Engineer: The target is large ribosomal subunit protein uL29, from unclassified Candidatus Peregrinibacteria.

Target sequence: MLSSQEIKQVESKELLREVEKVKQELDQLVLQNSVGQLKETSKIRQNKHYLARLLTESNRRKNQNLNPK

Starting antibody Fv, numbered sequentially along each chain: VH: EVQLVESGGGLVQPDGSLRLSCAVSGYSDIDKLEWNWIRQTPGKGLEWVASVIFNDITSYNPSVKGRITISRDGSKNTFYLQMNSLRAEDTAVYYCAKANRIDFADVFDVWGQGTLVTVSS VL: DIQLTQSPSSLSASVGDRVTITCRASKSTNNGFYNRLNWYQQKPGRAPKLLIYAASNLQSGVPSRFSGSGSGTDFTLTISSLQPEDFATYYCQQHRNYSYTFGQGTKVEIK

Backbone model:
Amino acid sequence: MLSSQEIKQVESKELLREVEKVKQELDQLVLQNSVGQLKETSKIRQNKHYLARLLTESNRRKNQNLNPK
Amino acid sequence: EVQLVESGGGLVQPDGSLRLSCAVSGYSDIDKLEWNWIRQTPGKGLEWVASVIFNDITSYNPSVKGRITISRDGSKNTFYLQMNSLRAEDTAVYYCAKANRIDFADVFDVWGQGTLVTVSS
Amino acid sequence: DIQLTQSPSSLSASVGDRVTITCRASKSTNNGFYNRLNWYQQKPGRAPKLLIYAASNLQSGVPSRFSGSGSGTDFTLTISSLQPEDFATYYCQQHRNYSYTFGQGTKVEIK
Repeated sequence: MLSSQEIKQVESKELLREVEKVKQELDQLVLQNSVGQLKETSKIRQNKHYLARLLTESNRRKNQNLNPK
Repeated sequence: EVQLVESGGGLVQPDGSLRLSCAVSGYSDIDKLEWNWIRQTPGKGLEWVASVIFNDITSYNPSVKGRITISRDGSKNTFYLQMNSLRAEDTAVYYCAKANRIDFADVFDVWGQGTLVTVSS
Repeated sequence: DIQLTQSPSSLSASVGDRVTITCRASKSTNNGFYNRLNWYQQKPGRAPKLLIYAASNLQSGVPSRFSGSGSGTDFTLTISSLQPEDFATYYCQQHRNYSYTFGQGTKVEIK
């Protein structure tokens, strides 16, 4: 998990890499939960919040590219 | 059970090119996971080379940037390492490896047996 | 990038010995949540095998004589009672900033 400072500093390629890894982890956690095999259901909420932080930064960078100064 | 088998190693001349293959079995959709190449020499030990994940996002060790390309072919359930402008320091055993994430820790949980690349000097 | 330095580079030990291997990172692997450091075992002619993830967590199927400790920059792998199958080379590995880095390895040999 990247810290808030790390998210701001990481290169855009690596930010995209982290987004895809968190989406993949979420898919696995949701599947495990749907079949009753997930012990720590708080992991879904943790990963959702983390994904939201990553996507916020990703969208910020996309908006800067669309609206350059 | 996921298994990885490397191929394509061998002897190559300096400035030559070589393509390594990693055949994946026991998992049918290689576009869904992170796939890596890791090489090993007696002098430098284990060194991560490259990764590819979802939507063909690639990352490279700076030491190989510009000379090496990771790619995949989902129709063959295989991923590749294209190596160009080979140098003596590229002589190594090359492993392919599957990454996994356990509680936000990124690990290499499945490895192939390796293929030897020798760049003649 | 984070450089990992293991100590010692090699050691000789007897079956039943307590073995301690250290790994020092050039920058903290902890970002306020956990330590991004793993340990692998490698036997000659074989690929590495995961032992410990996130500094101290034992991978499934790994014997309980293996343990990991430490935080930030200084980490330790301990084998509480060395067994014949534990003679191998051990690597620490970090995964900060999507650049995976390995230590140079520690070879554990029979005395």

Analyst: Every structure and binding effect here is a prediction, and none has been measured.

Engineer: Does binding get worse or better with heavy-chain E34A+I57Q?

Analyst: Much worse, the prediction says, with no reliable pose. E34 in CDR-H1 forms salt bridges with target R17 and K21, while I57 in CDR-H2 rests against target L16 and R17. Alanine removes the charge and glutamine makes a hydrophobic contact polar, so either could be responsible.

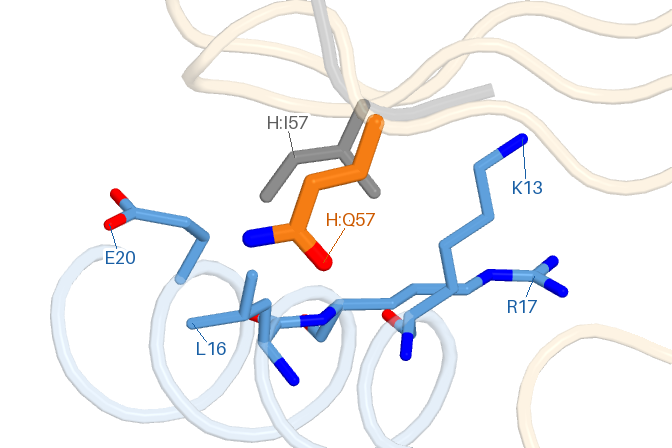
Heavy-chain I57Q, overlaid on the earlier pose near target K13, L16, R17 and E20, with the old side chain gray, the new one orange and target residues blue. Only one of the repeated predictions is pictured each time, with dashes for its possible hydrogen bonds; a bond that most other predictions lack is treated as absent in the text.

Engineer: Which direction does affinity move with heavy-chain F54L+A99T?

Analyst: Upward, as modelled, making this the best design so far. Leucine in CDR-H2 lies against target E20 as phenylalanine did, so the ring seems dispensable. In CDR-H3, T99 grazes target K21, where alanine had no lasting contact. These small changes don't clearly explain the gain.

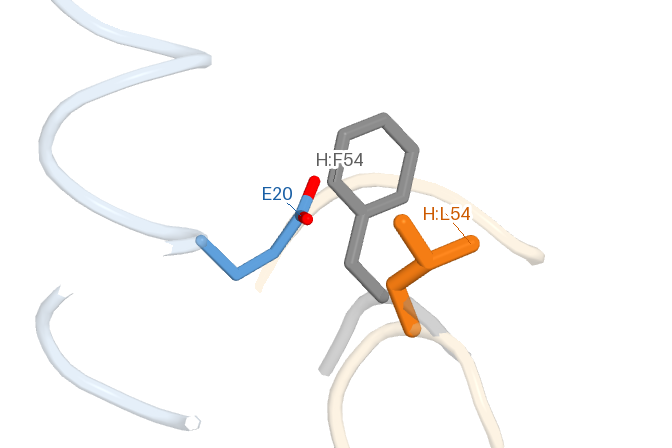
Heavy-chain F54L beside target E20.

Engineer: Does heavy-chain L33V+E34S make this a better binder?

Analyst: No, a far worse one in prediction, without a dependable pose. L33 only brushes target Q24, whereas E34 pairs with target R17 and K21. Serine cannot balance those positive charges, which is the likelier problem, though valine may contribute.

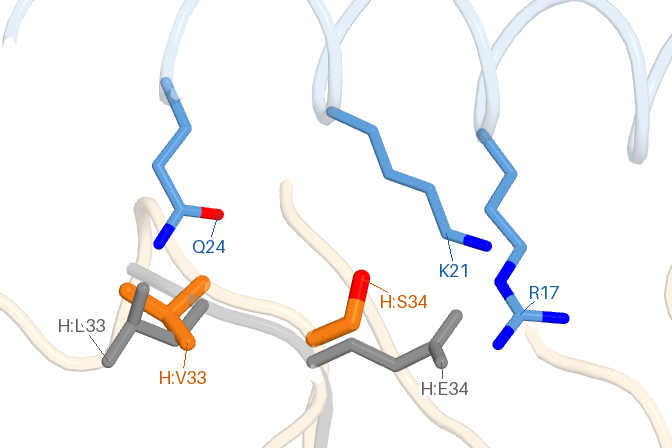
Heavy-chain E34S and L33V with target R17, K21 and Q24.

Engineer: Is binding worse or better with heavy-chain N55Q plus light-chain Y34V?

Analyst: Better, by prediction, and both mutations are kept. Neither residue at heavy-chain 55 holds a steady contact. In CDR-L1, valine gives up tyrosine's hydrogen bond to the target M1 backbone and most of its packing there. Elsewhere, heavy-chain D103 gains a backbone hydrogen bond with target E25, despite their like charges, and heavy-chain D106 settles against target K21, while some CDR-H2 packing goes. The benefit may be indirect.

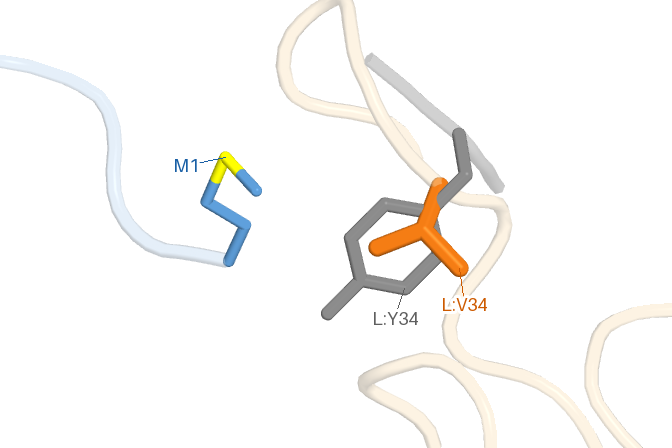
Light-chain Y34V beside target M1.

Engineer: Which way does affinity go with heavy-chain I53H+F104R plus light-chain R36F+Y98H?

Analyst: Sharply downward, as computed. Heavy-chain H53 keeps target R17 but trades E20 for K21. In CDR-H3, R104 hydrogen-bonds to target Q46 but loses phenylalanine's contact with Y50. Light-chain F36 swaps a salt bridge with target E6 for packing on M1, and light-chain H98 hydrogen-bonds to target E14 but lets go of L2 and V10. The new polar contacts apparently fail to repay the losses.

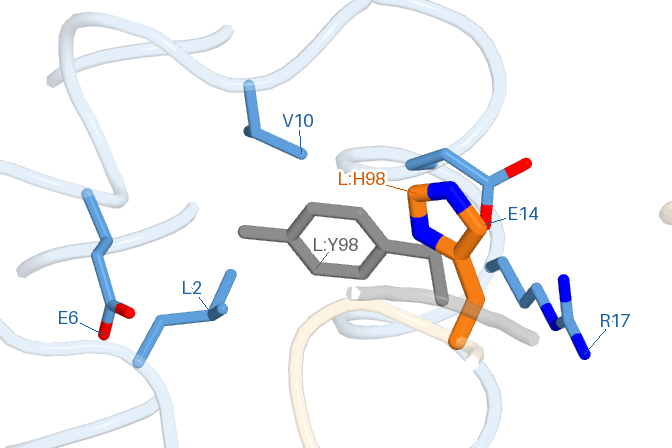
Light-chain Y98H among target L2, E6, V10, E14 and R17.

Engineer: Is it a better binder with heavy-chain R101P plus light-chain R36K?

Analyst: No, it is predicted to be far worse, and it sits differently. R101 in CDR-H3 forms a salt bridge with target E18 and lies along K21 and E25; proline just meets R17. Light-chain K36 pairs with target E11 and E14, where arginine paired with E6. Proline removes a charge and constrains the backbone, which could explain the shift.

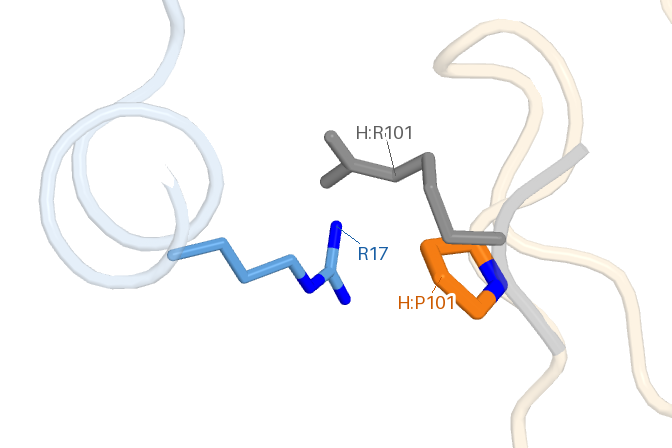
Heavy-chain R101P near target R17, with the old binder overlaid on the new pose.

Engineer: Does heavy-chain D56W plus light-chain Y98V make binding worse or better?

Analyst: Most likely neither; predicted binding is about the same, so neither mutation is kept. Tryptophan reaches target L16, where aspartate had no steady partner. Valine in CDR-L3 retains the contact with target E14 and the backbone hydrogen bond with R17, but loses L2 and V10. The effects may cancel, or both may be small.

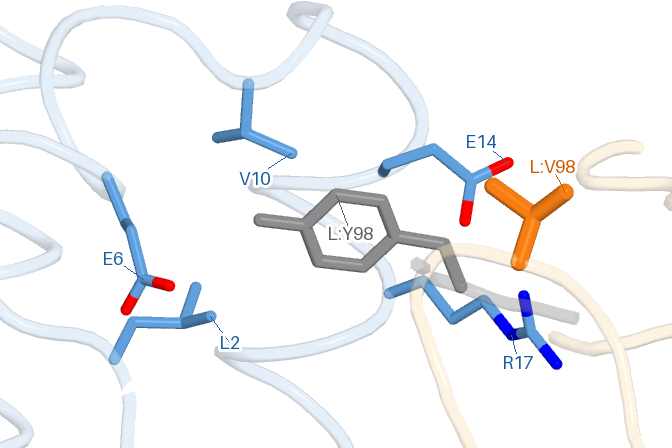
Light-chain Y98V among target L2, E6, V10, E14 and R17.

Engineer: Where does affinity move with heavy-chain S51R+F104R?

Analyst: Far downward, in the prediction. S51 in CDR-H2 hardly meets target R17; arginine reaches E14 for a salt bridge but brings positive charge up against R17. R104 hydrogen-bonds to target N47 yet gives up phenylalanine's packing with M1, N47 and Y50. Charge repulsion and lost hydrophobic contact are both plausible causes.

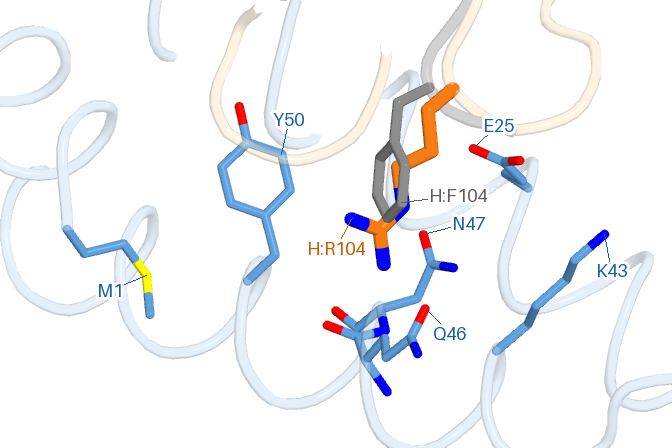
Heavy-chain F104R with target M1, E25, K43, Q46, N47 and Y50.

Engineer: Does heavy-chain L54E+D106G improve the binder?

Analyst: No, it comes out far worse, with no trustworthy modelled pose. Glutamate would put negative charge where leucine touches target E20. Glycine removes D106's salt bridge and packing with target K21, and may loosen CDR-H3.

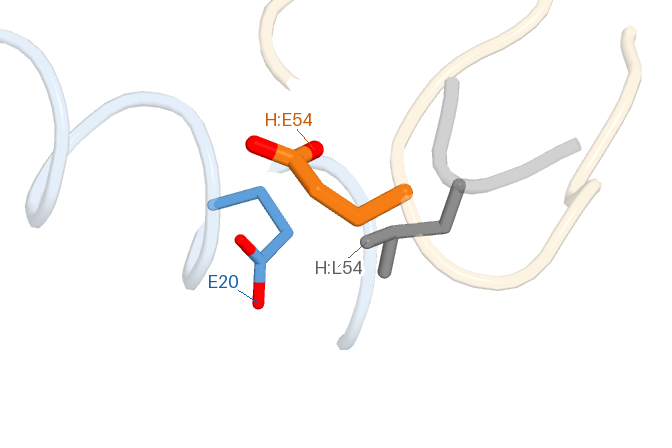
Heavy-chain L54E beside target E20, overlaid on the earlier pose.

Engineer: Is binding worse or better with heavy-chain A105V plus light-chain T29V+N30S+H95D?

Analyst: Better, as computed, and this becomes the best design so far. None of these positions, in CDR-H3, CDR-L1 and CDR-L3, holds a steady target contact before or after. Heavy-chain F104 does gain packing with target Q46. The loops may be better supported, but the contacts single out no mutation.

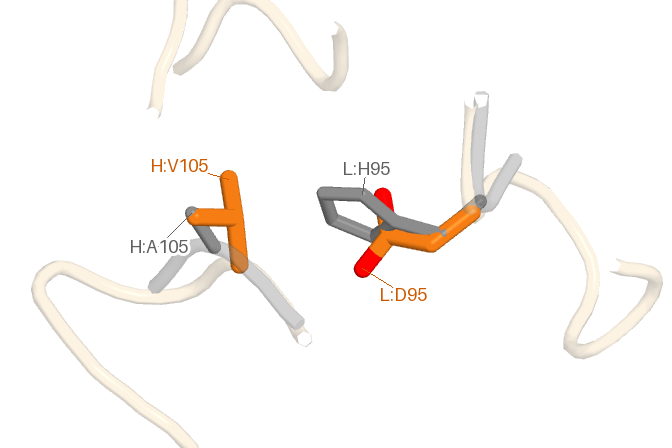
Heavy-chain A105V and light-chain H95D, with no target residue close enough to draw.

Engineer: Which direction does affinity take with heavy-chain E34D+I53S+S59T plus light-chain R36K?

Analyst: Steeply downward, by prediction, and no convincing pose emerges. Aspartate keeps E34's charge but has less reach toward target R17 and K21. Serine removes the bulk that I53 sets against target R17 and E20, and threonine may disturb S59's hydrogen bond to target R17. Light-chain R36 by now only skims target M1.

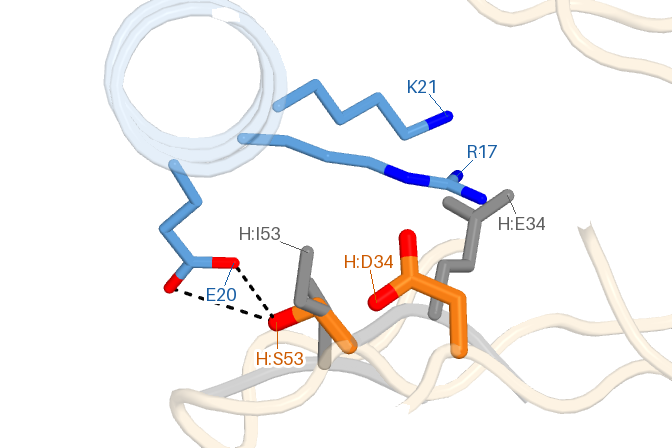
Heavy-chain E34D and I53S with target R17, E20 and K21.

Engineer: Does heavy-chain F104W+D106G give a better binder?

Analyst: No, a much worse one is expected, and its placement is uncertain. F104 fits among target M1, Q46, N47 and Y50, where tryptophan might be too large. But D106G again removes the salt bridge with target K21, so tryptophan cannot be judged separately.

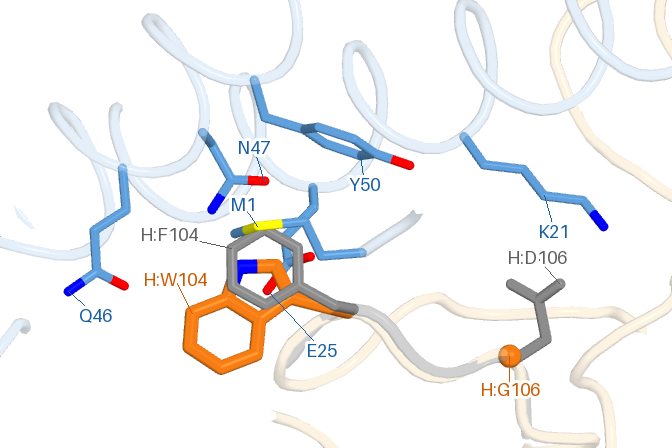
Heavy-chain F104W and D106G, overlaid on the earlier pose, with target M1, K21, E25, Q46, N47 and Y50.

Engineer: Does binding get worse or better with just heavy-chain E34D plus light-chain R36K?

Analyst: Far worse, as predicted, again without a reliable pose. So this pair is damaging even with heavy-chain I53 and S59 intact. Glutamate's length may be needed to reach target R17 and K21. Light-chain R36 has little target contact to lose, though it could help shape the binder.

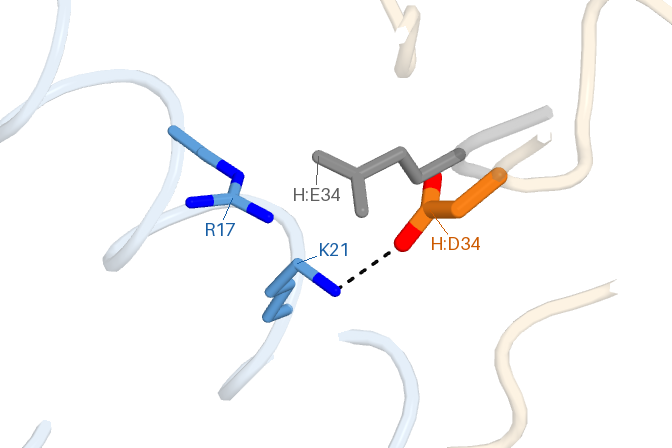
Heavy-chain E34D with target R17 and K21.

Engineer: How does affinity move with heavy-chain R101E+D103N+F104I plus light-chain R36K?

Analyst: A long way down, in the model, which finds no dependable pose. Glutamate reverses the charge that R101 offers target E18, asparagine removes D103's salt bridge with target K43, and isoleucine takes away the ring beside target Y50. With light-chain R36K also present, the causes cannot be separated.

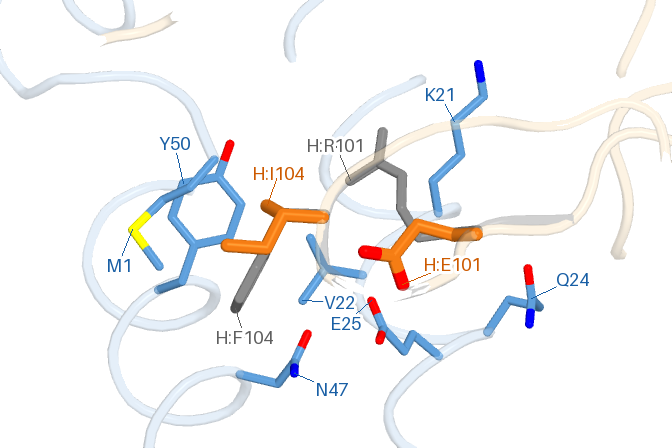
Heavy-chain F104I and R101E, overlaid on the earlier pose, with target M1, K21, V22, Q24, E25, N47 and Y50.

Engineer: Does heavy-chain N100Y plus light-chain N31W make it a better binder?

Analyst: No, a worse one, as computed. Tyrosine in CDR-H3 loses N100's hydrogen bond to target Q24 and finds no steady replacement. Tryptophan in CDR-L1 leans on target L2 and E6, giving up N31's hydrogen bonds to E6 and the M1 backbone. Neighbouring light-chain G32 picks up backbone hydrogen bonds there, but some heavy-chain packing slips. Small polar side chains seem better suited to at least one of these sites.

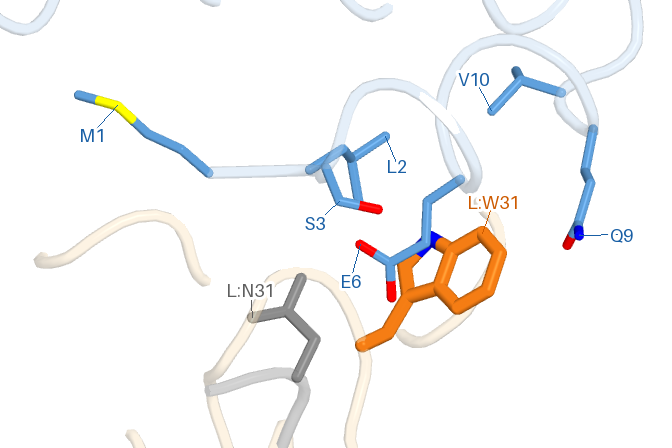
Light-chain N31W with target M1, L2, S3, E6, Q9 and V10.

Engineer: Is binding worse or better with heavy-chain L54I plus light-chain F33L+Y98I+Y100L?

Analyst: Much worse, the prediction says. Heavy-chain I54 still touches target E20. On the light chain, L33 keeps target M1 but loses S3, I98 keeps target E14 but loses V10, and L100 cannot make tyrosine's hydrogen bond to target K21. Since a variant with light-chain Y98V held level, the other aromatic losses may matter more.

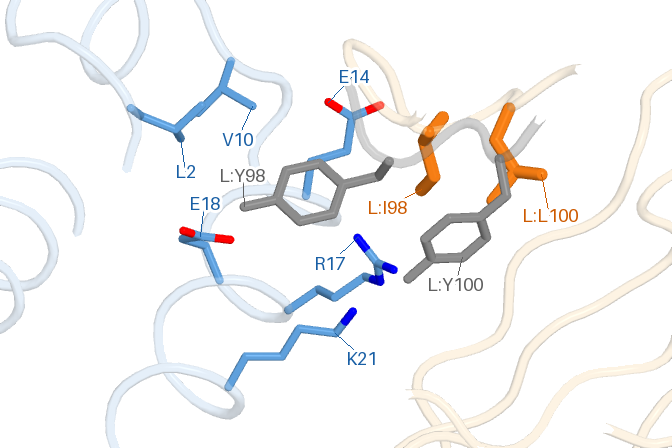
Light-chain Y98I and Y100L with target L2, V10, E14, R17, E18 and K21.

Engineer: Which design is best overall?

Analyst: The one with heavy-chain F54L+N55Q+A99T+A105V and light-chain T29V+N30S+Y34V+H95D. It is predicted to bind far better than the start, with a confidently modelled interface.

Its sequence is: VH: EVQLVESGGGLVQPDGSLRLSCAVSGYSDIDKLEWNWIRQTPGKGLEWVASVILQDITSYNPSVKGRITISRDGSKNTFYLQMNSLRAEDTAVYYCAKTNRIDFVDVFDVWGQGTLVTVSS VL: DIQLTQSPSSLSASVGDRVTITCRASKSVSNGFVNRLNWYQQKPGRAPKLLIYAASNLQSGVPSRFSGSGSGTDFTLTISSLQPEDFATYYCQQDRNYSYTFGQGTKVEIK

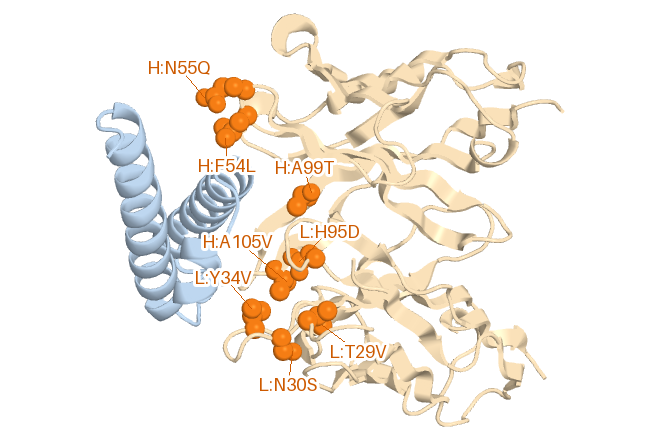
The final complex, with the target pale blue, the binder pale orange and side chains that differ from the start as orange spheres.

Engineer: What does this target want from a binder?

Analyst: The predictions favor matching the charges along its helices: heavy-chain E34 against target R17 and K21, heavy-chain D106 against K21, heavy-chain R101 against E18, and heavy-chain D103 against K43. They favor phenylalanine at heavy-chain 104, among target M1, Q46, N47 and Y50, and hydrophobic side chains at heavy-chain 53, 54 and 57, along target L16, R17 and E20.

At the target's N-terminus, the favored design keeps light-chain N31 for hydrogen bonds, F33 for packing and R96 for a salt bridge with target E6. Heavy-chain N100 and light-chain Y100 supply hydrogen bonds to target Q24 and K21, respectively.

The predictions argue against shortening or neutralizing the acids facing target R17 and K21, crowding R17 with positive charge, or replacing heavy-chain F104 or several light-chain aromatics. Because mutations come in groups, each position's role remains an inference. The predicted gains come from changes at the edges of the interface or behind it, with the central charged side chains left in place.